# Fitting a minibinder to an ArsR family regulator

The surface our binder covers is mostly helical, a hydrophobic patch with charged residues around its rim. It belongs to a bacterial DNA-binding transcriptional regulator of the ArsR family.

Target sequence: MTPSLSAPTEVGGLHRCAEQGPEESRPAEARDRLLRAEEASRLADLFRLLGDPTRAQLLYALLESGELCVCDLASVVEVTDTAVSHALRLLRTAGIVTSRRSGRMIYYRLADAHVRMLLDLSREHLRHELPRHEHFTAYPVEGA

Starting binder, 64 residues: SSGPAFVIFAAIMYFLLRNGNLDRAERVKDEYFASVPDDPHNRKMYKKFKKHIEKAKKEKEAAQ

In silico complex, binder last:
């Protein structure tokens, strides 16, 4: 037997949590959306790794080709083998790329589906936000 | 500009999914997409992130 003097679920379920003002709820929502300190540090490290045009080009070359050795990456990105090797070491330590040996060659690839998701969807979104080639082709062209 | 905000969001999702923090990934996804226009591009991106989270949930269940 529950001696509930206020049987009305409507009273309890109606207002109390929803009536907080927007300003009072902003800090709690912001805190819930914020990264933990450790996560923020890892995110900052990721951006430091990705904030280099050469490393970004290497990653997208791997996204397009699947696997490449150092020599092929150096050729595609037009940098030295040493620069590629250094970049790949950083990326592998961070878990962004992985490698396998085949004979005398070491081949690199993106580490997993999460890395591919990050790179693929970021590129798709950036192409949507920037002036697109389709904007020029979608405009009526008198000579077409 | 929404381009930098999207890349930050995508990087956060990368870490959450990689670390198996799937409940928080769901919340971050929903909050981000509530903050952007409801247009075909954003609906497409929402579905893609949703699929990645669902795949991660299935992989976690299969490993148990």
């Amino acid at each position: 037997m529950t001696p509930s003097l206020s049987a009305p679920t409507e009273v309890g379920g109606l207002h109390r949590c929803a009536e907080q003002g927007p300003e009072e709820s902003r800090p709690a929502e912001a805190r819930d959306r914020l990264l933990r300190a450790e996560e923020a540090s890892r995110l900052a490290d990721l951006f430091r790794l990705l904030g280099d045009p050469t490393r970004a080009q290497l990653l997208y070359a791997l996204l397009e080709s699947g696997e490449l050795c150092v020599c092929d990456l150096a050729s595609v990105v037009e940098v030295t083998d040493t620069a590629v090797s250094h970049a790949l070491r950083l990326l592998r330590t961070a878990g962004i790329v992985t490698s396998r040996r085949s004979g005398r060659m070491i081949y690199y690839r993106l580490a997993d589906a999460h890395v591919r998701m990050l790179l693929d969807l970021s590129r798709e979104h950036l192409r949507h936000e920037l002036p697109r080639h389709e904007h020029f082709t979608a405009y009526p062209v008198e000579g077409a | 500009s929404s381009g930098p905000a999207f890349v930050i969001f995508a990087a956060i999702m990368y870490f959450l999914l990689r670390n198996g923090n799937l409940d928080r990934a769901e919340r971050v996804k929903d909050e981000y997409f509530a903050s952007v226009p409801d247009d075909p591009h954003n609906r497409k991106m929402y579905k893609k992130f949703k699929k990645h989270i669902e795949k991660a949930k299935k992989e976690k269940e299969a490993a148990q």

All structures and binding effects here are computed, not measured. Each variant is compared with the parent sequence, the best design so far. Replaced residues belong to the binder, and the partners they touch belong to the target.

## F6Q/R24D/H52M

In helix 1, F6 rests on L121, S122 and H125. In helix 2, R24 pairs with E39 but lies near R36, and in helix 3, H52 touches M117. Which direction does predicted affinity move with F6Q/R24D/H52M? Steeply downward, with no reliable pose. Glutamine may be too polar for the ring's site, though any of the replacements could contribute.

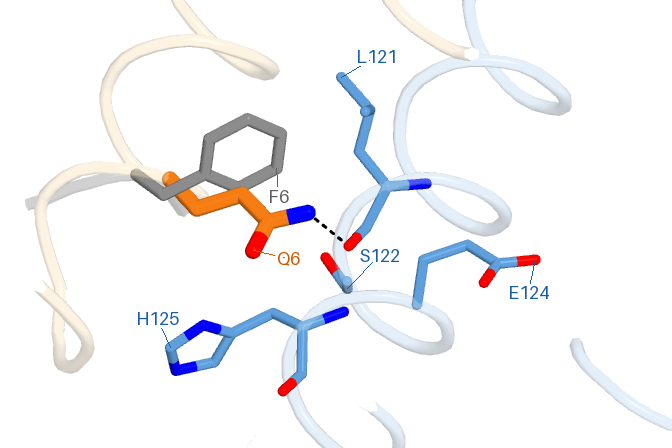
F6Q beside L121, S122 and H125, with the old side chain gray, the new one orange and target residues blue. Each close-up shows one of several predicted models, with close polar atoms joined by dashes; the text goes by what most predictions agree on, which may be fewer bonds.

## R18N/F49W

R18 in helix 1 lies against H114, and F49 in helix 3 covers M117 and L121. How does R18N/F49W look for binding? Very poor; the prediction cannot settle on a complex. Asparagine may lack reach, or tryptophan may be too bulky.

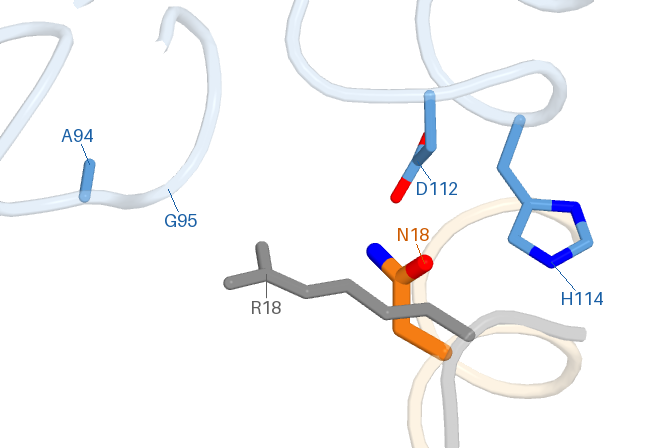
R18N, overlaid on the parent's pose, near D112 and H114.

## F6W/L17V/N42G

F6 sits on L121, S122 and H125, L17 meets H114 and M117, and N42 has no steady partner. Does F6W/L17V/N42G retain, exceed or fall short of the parent's modelled binding? It falls far short, without a dependable pose. Tryptophan may crowd its site, while valine and glycine both favor helices less.

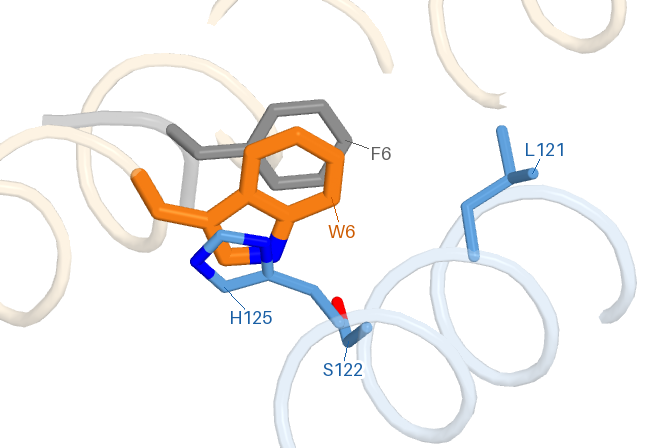
F6W beside L121, S122 and H125.

## F6M/Y14E

F6M/Y14E replaces the ring against L121 and the tyrosine nestled among L46, H114, V115 and L118. Where does predicted affinity go? Sharply down, and the binder's placement becomes uncertain. Burying glutamate among hydrophobic residues is probably costly, and methionine lacks phenylalanine's flat face.

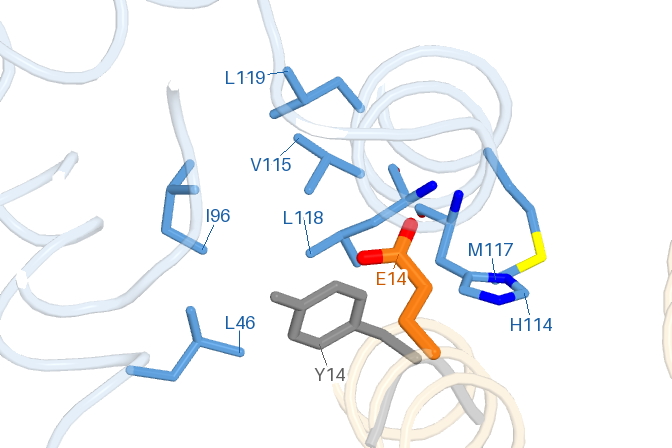
Y14E, overlaid on the parent's pose, among L46, H114, V115 and L118.

## V7F/A56T

V7 touches F47, while A56 in helix 3 makes no lasting contact. What are the prospects for V7F/A56T? Excellent: predicted binding improves greatly, and this becomes the parent sequence. F7 reaches S122, H125 and L126, and T56 meets H114. Both larger side chains plausibly fill unused space, so they share the credit.

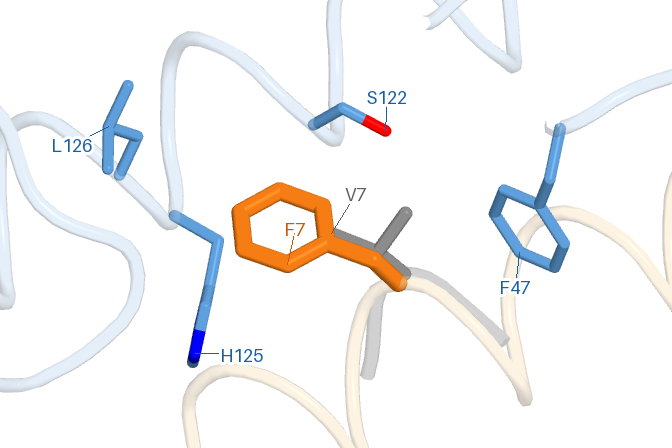
V7F with F47, S122, H125 and L126.

## S1A/F6L/F49Y

S1, at the binder's tip, grazes E129; F6 covers L121 and H125, and F49 covers M117 and L121. Does S1A/F6L/F49Y match the parent? Its computed binding is much weaker, with no trustworthy pose. Losing a ring at 6 or adding a hydroxyl at 49 could disturb the packing around L121.

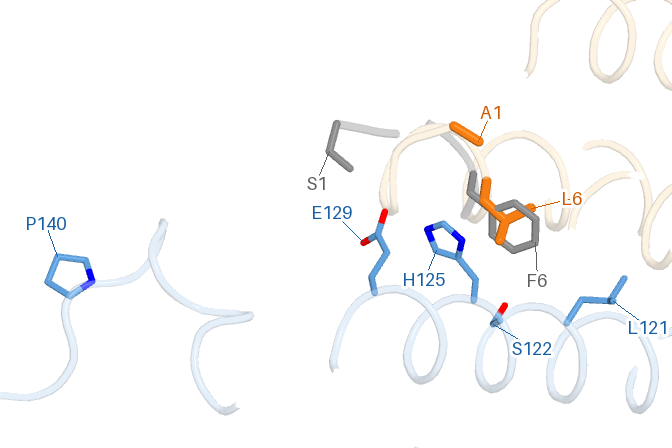
F6L and S1A with L121, H125 and E129.

## F15L/E31S

F15 spans R42, L43 and L46, and E31 in helix 2 only brushes R33. Which way does F15L/E31S move predicted affinity? Nowhere much, so the parent stays. L15 keeps R42 and L43 but loses L46, and S31 still brushes R33. A smaller hydrophobic residue apparently suffices at 15.

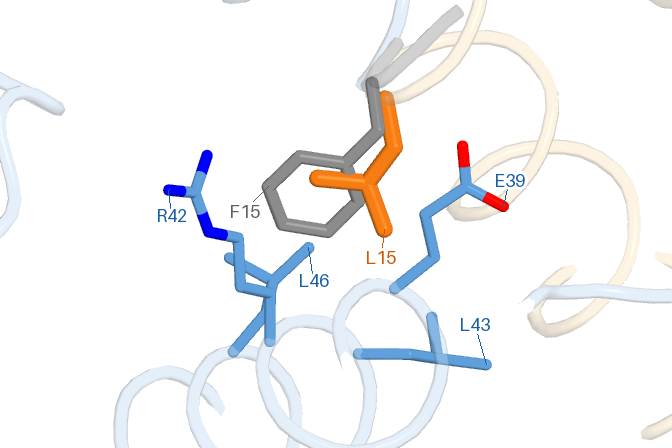
F15L beside R42, L43 and L46.

## F7V/R24L/T56A

F7 lies on S122, H125 and L126, T56 on H114, and R24 pairs with E39. How does F7V/R24L/T56A look? Modelled binding deteriorates badly, and no clear pose emerges. This is the starting sequence plus R24L, so giving up the added packing at 7 and 56 probably explains much of the drop.

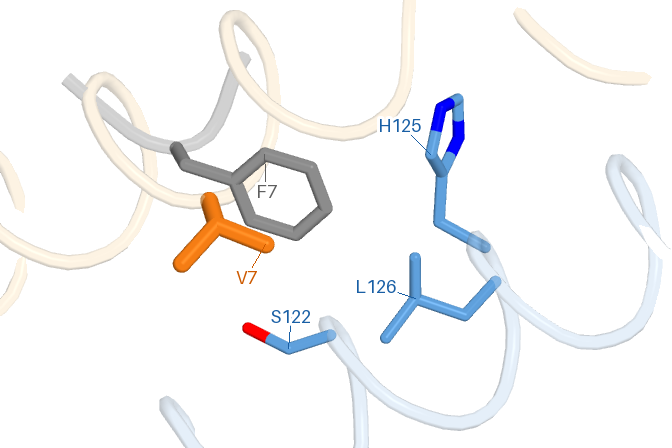
F7V beside S122, H125 and L126.

## F7Y/F49H

F7Y/F49H makes two rings more polar, one facing S122, H125 and L126, the other M117 and L121. Is predicted binding retained, exceeded or reduced? Greatly reduced. Y7 gains a hydrogen bond to the L126 backbone, but H49 loses M117, as does L17, and I12 leaves L35. The new bond seemingly cannot repay the lost hydrophobic packing.

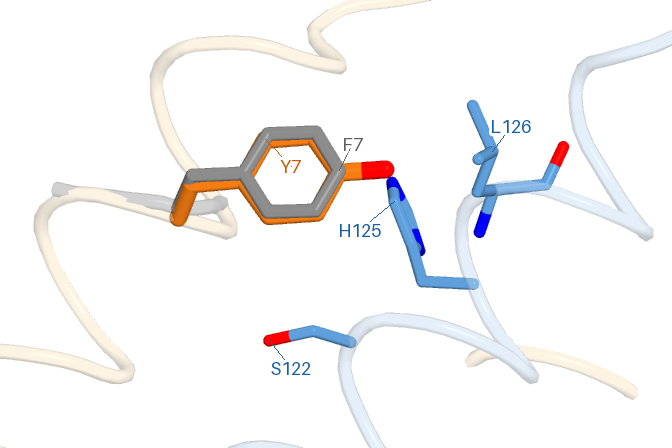
F7Y beside S122, H125 and L126.

## A10L/I12R/R18K

Along helix 1, A10 scarcely reaches M117, L118 and S122, I12 touches L35, and R18 touches H114. Where does A10L/I12R/R18K take predicted affinity? Upward, giving a new parent. L10 packs against L118, L121 and S122, R12 adds L43, and K18 forms a salt bridge with D112, although H41 loses packing on H125. Filling a hollow and pairing a rim charge probably both help.

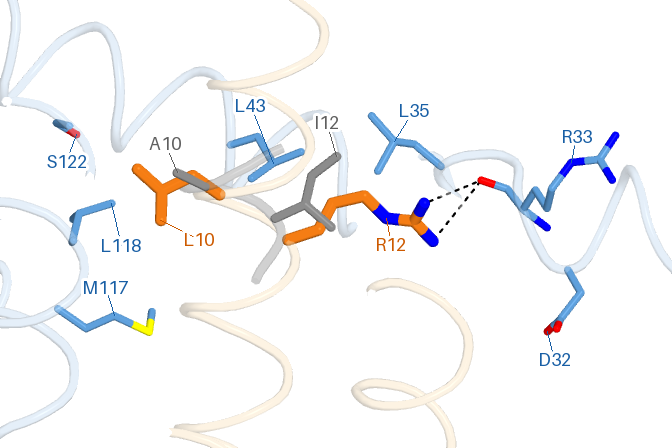
I12R and A10L with L35, L43, L118 and S122.

## L10A/Y14K/E31D

L10 and Y14 both press on L118 in the middle of the patch, and E31 touches R33. How should L10A/Y14K/E31D fare? Very poorly in the prediction, which yields no convincing complex. Alanine presumably reopens the hollow, while lysine brings charge into a greasy site.

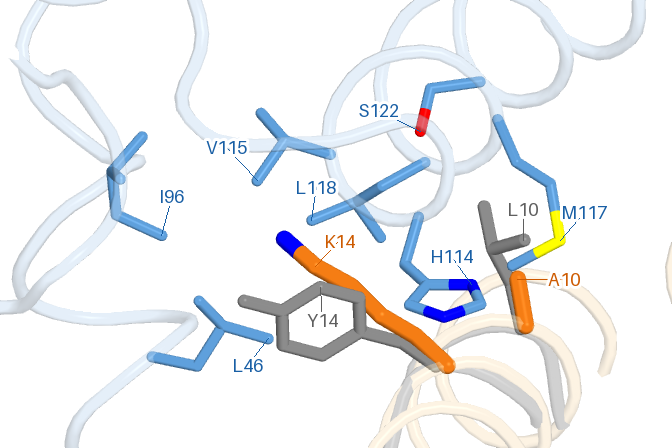
Y14K and L10A, overlaid on the parent's pose, near L46, V115 and L118.

## L17F/N19D/R24V

L17 contacts H114 and M117, and N19 skims R42. R24 bonds to E39 and the D32 backbone but sits near positive R36. Does L17F/N19D/R24V equal, exceed or trail the parent? It exceeds it in modelled binding and is carried forward.

F17 keeps the same partners, D19 pairs with R42, and V24 makes no steady contact. R12 now pairs with E39, H41 regains its packing on H125, and H52 reaches A113. Better charge matching and a broader side chain at 17 are likely contributors.

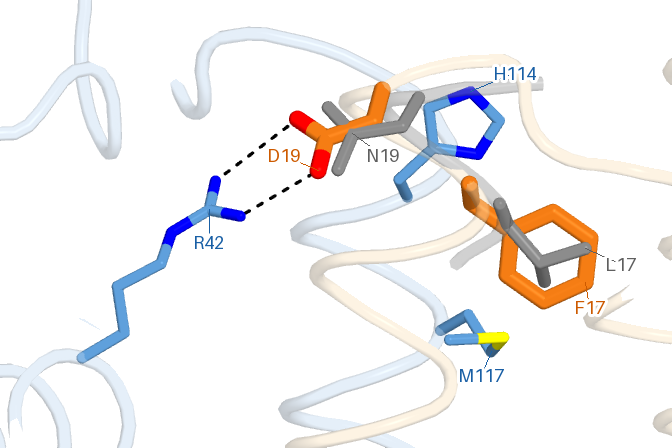
L17F and N19D with R42, H114 and M117.

## F6H/L10V/H52V

F6 and L10 share L121, while H52 touches A113 and M117 and hydrogen-bonds to H114. Which direction does predicted affinity take with F6H/L10V/H52V? Far downward. H6 keeps only H125, V10 only L118, and V52 only M117; K18 also loses its packing on H114. These smaller side chains probably leave too much surface uncovered.

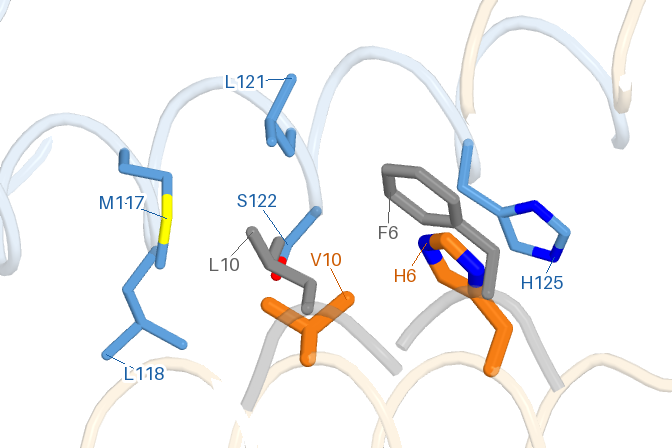
L10V and F6H with L118, L121, S122 and H125.

## F7L/F17L/T56S

F7 now spans F47, S122 and H125, F17 covers H114 and M117, and T56 touches H114. How does F7L/F17L/T56S look for binding? Poor; the computed interaction weakens. L7 holds only F47, S56 hardly reaches H114, and L17 keeps its partners. H41 also loses H125, and K48 loses L121, suggesting that reduced bulk loosens neighboring contacts.

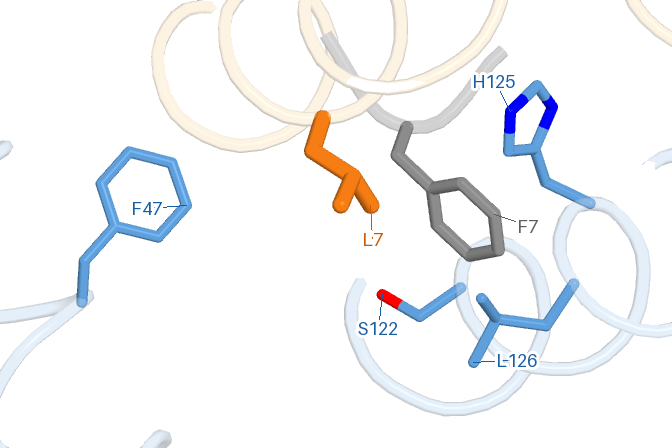
F7L with F47, S122 and H125.

## L10Q/K18Y

L10 fills the space by L118, L121 and S122, and K18 pairs with D112. Can L10Q/K18Y retain the parent's predicted binding? It falls well short, with no secure placement. Glutamine likely suits the hydrophobic hollow badly, and tyrosine cannot form the salt bridge.

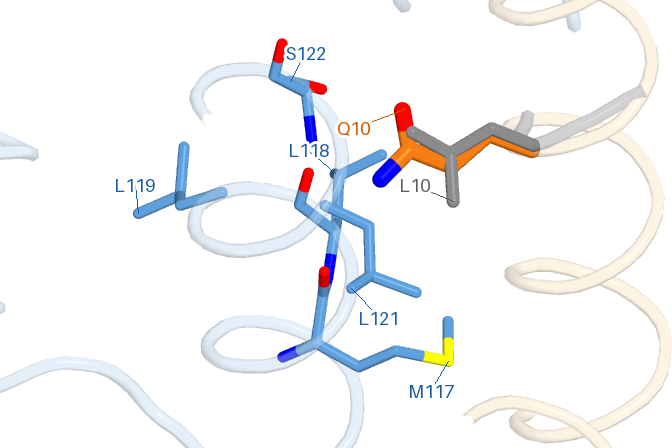
L10Q, overlaid on the parent's pose, near L118, L121 and S122.

## S2H/K44D/F49M

S2 brushes H125 and E129, K44 in helix 3 pairs with E124, and F49 covers M117 and L121. Where does S2H/K44D/F49M move predicted affinity? It stays about level, and the parent is kept. H2 has no steady partner, M49 keeps only M117, and D44 puts like charge beside E124. The contacts do not explain why this costs so little.

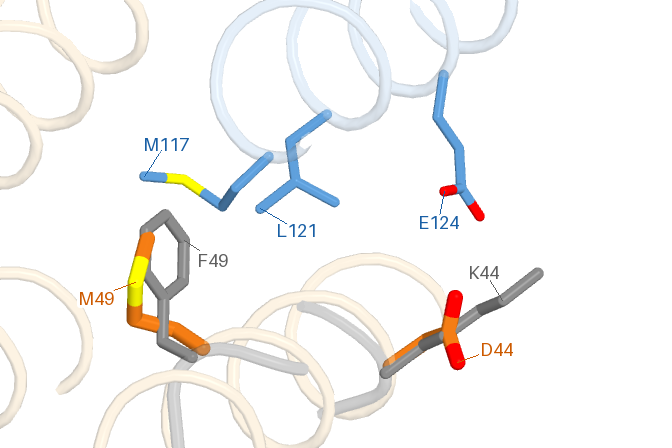
F49M and K44D with M117, L121 and E124.

## I8V/L10I/F15Y

I8 touches F47, L10 meets L118, L121 and S122, and F15 spans R42, L43 and L46. What is the outlook for I8V/L10I/F15Y? Unremarkable: expected binding is essentially unchanged, so the parent remains. V8 and Y15 keep their partners, and I10 holds both leucines, though F7 loses H125. These conservative replacements seem to preserve enough packing.

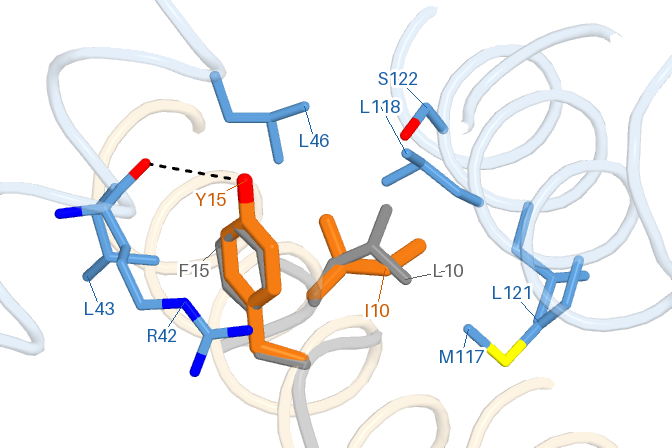
L10I and F15Y with R42, L43, L46, L118 and L121.

## L10F/Y14F/H52Y

L10 and Y14 flank L118, and H52 hydrogen-bonds to H114. Does L10F/Y14F/H52Y keep, beat or miss the parent's modelled binding? It misses by a wide margin, without a credible pose. Larger rings at 10 and 52 may not fit, or the Y14 hydroxyl may matter; we cannot separate these possibilities.

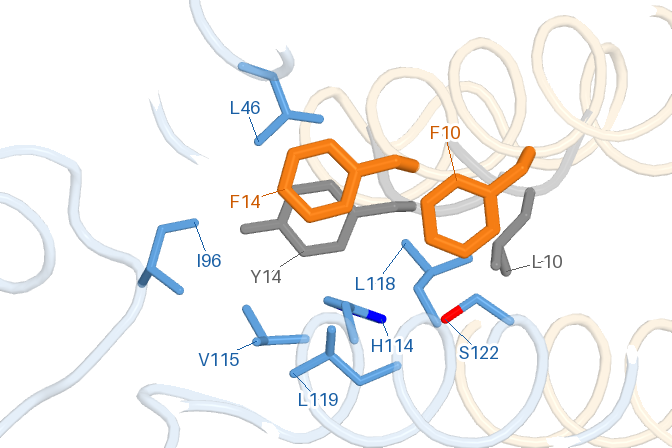
Y14F and L10F with L46, H114, V115 and L118.

## F17T/K44H/H52M

F17 and H52 both cover H114 and M117, and K44 pairs with E124. Which way does predicted affinity move with F17T/K44H/H52M? Downward. T17 hydrogen-bonds to H114 but leaves M117, and H44 trades the salt bridge for a hydrogen bond. M52 keeps its packing without the bond to H114, and H41 loses packing on H125. Thinner coverage around H114 and M117 is a plausible cause.

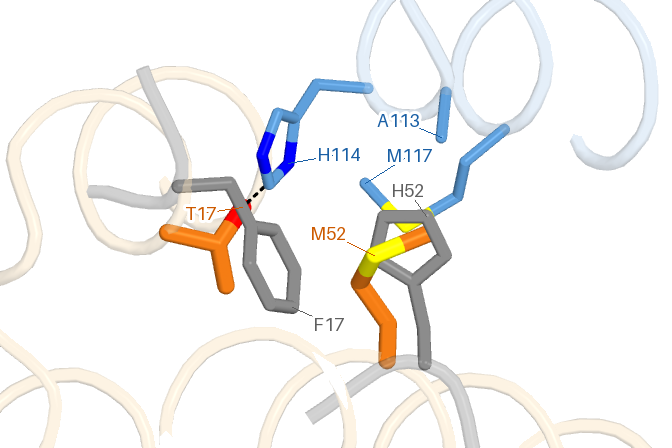
H52M and F17T with A113, H114 and M117.

## What this target wants

The best design combines V7F/A56T, A10L/I12R/R18K and L17F/N19D/R24V. It is predicted to bind far better than the start, with a confidently modelled interface.

Final sequence: SSGPAFFIFLARMYFLFKDGNLDVAERVKDEYFASVPDDPHNRKMYKKFKKHIEKTKKEKEAAQ

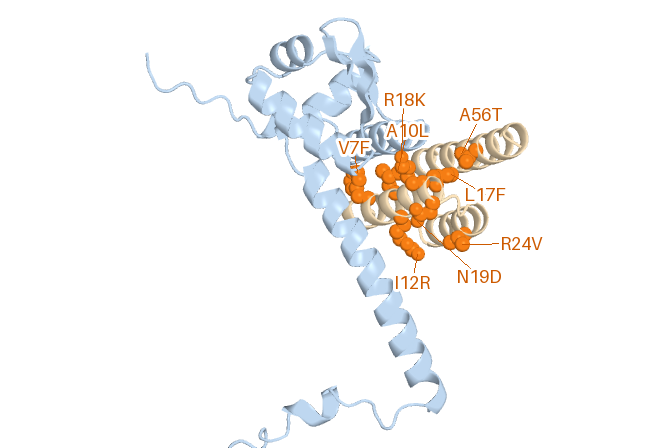
The final complex, with the target pale blue, the binder pale orange and side chains that differ from the start as orange spheres.

Because replacements came in groups, each preference is an inference. The predictions favor a hydrophobic face on helix 1: phenylalanine at 6 and 7 around H125, leucine or isoleucine at 10 against L118 and L121, tyrosine at 14 by L46 and V115, and phenylalanine at 17 over H114 and M117. On helix 3, they favor phenylalanine or methionine at 49, with histidine at 52 and threonine at 56 beside H114.

At the rim, they favor complementary charges, with the binder's R12, K18 and D19 facing the target's E39, D112 and R42. Positions 8, 15 and 44 appear more forgiving. They disfavor charge at 14, small, polar or oversized side chains at 10, polar rings at 49, and every replacement tried for F6.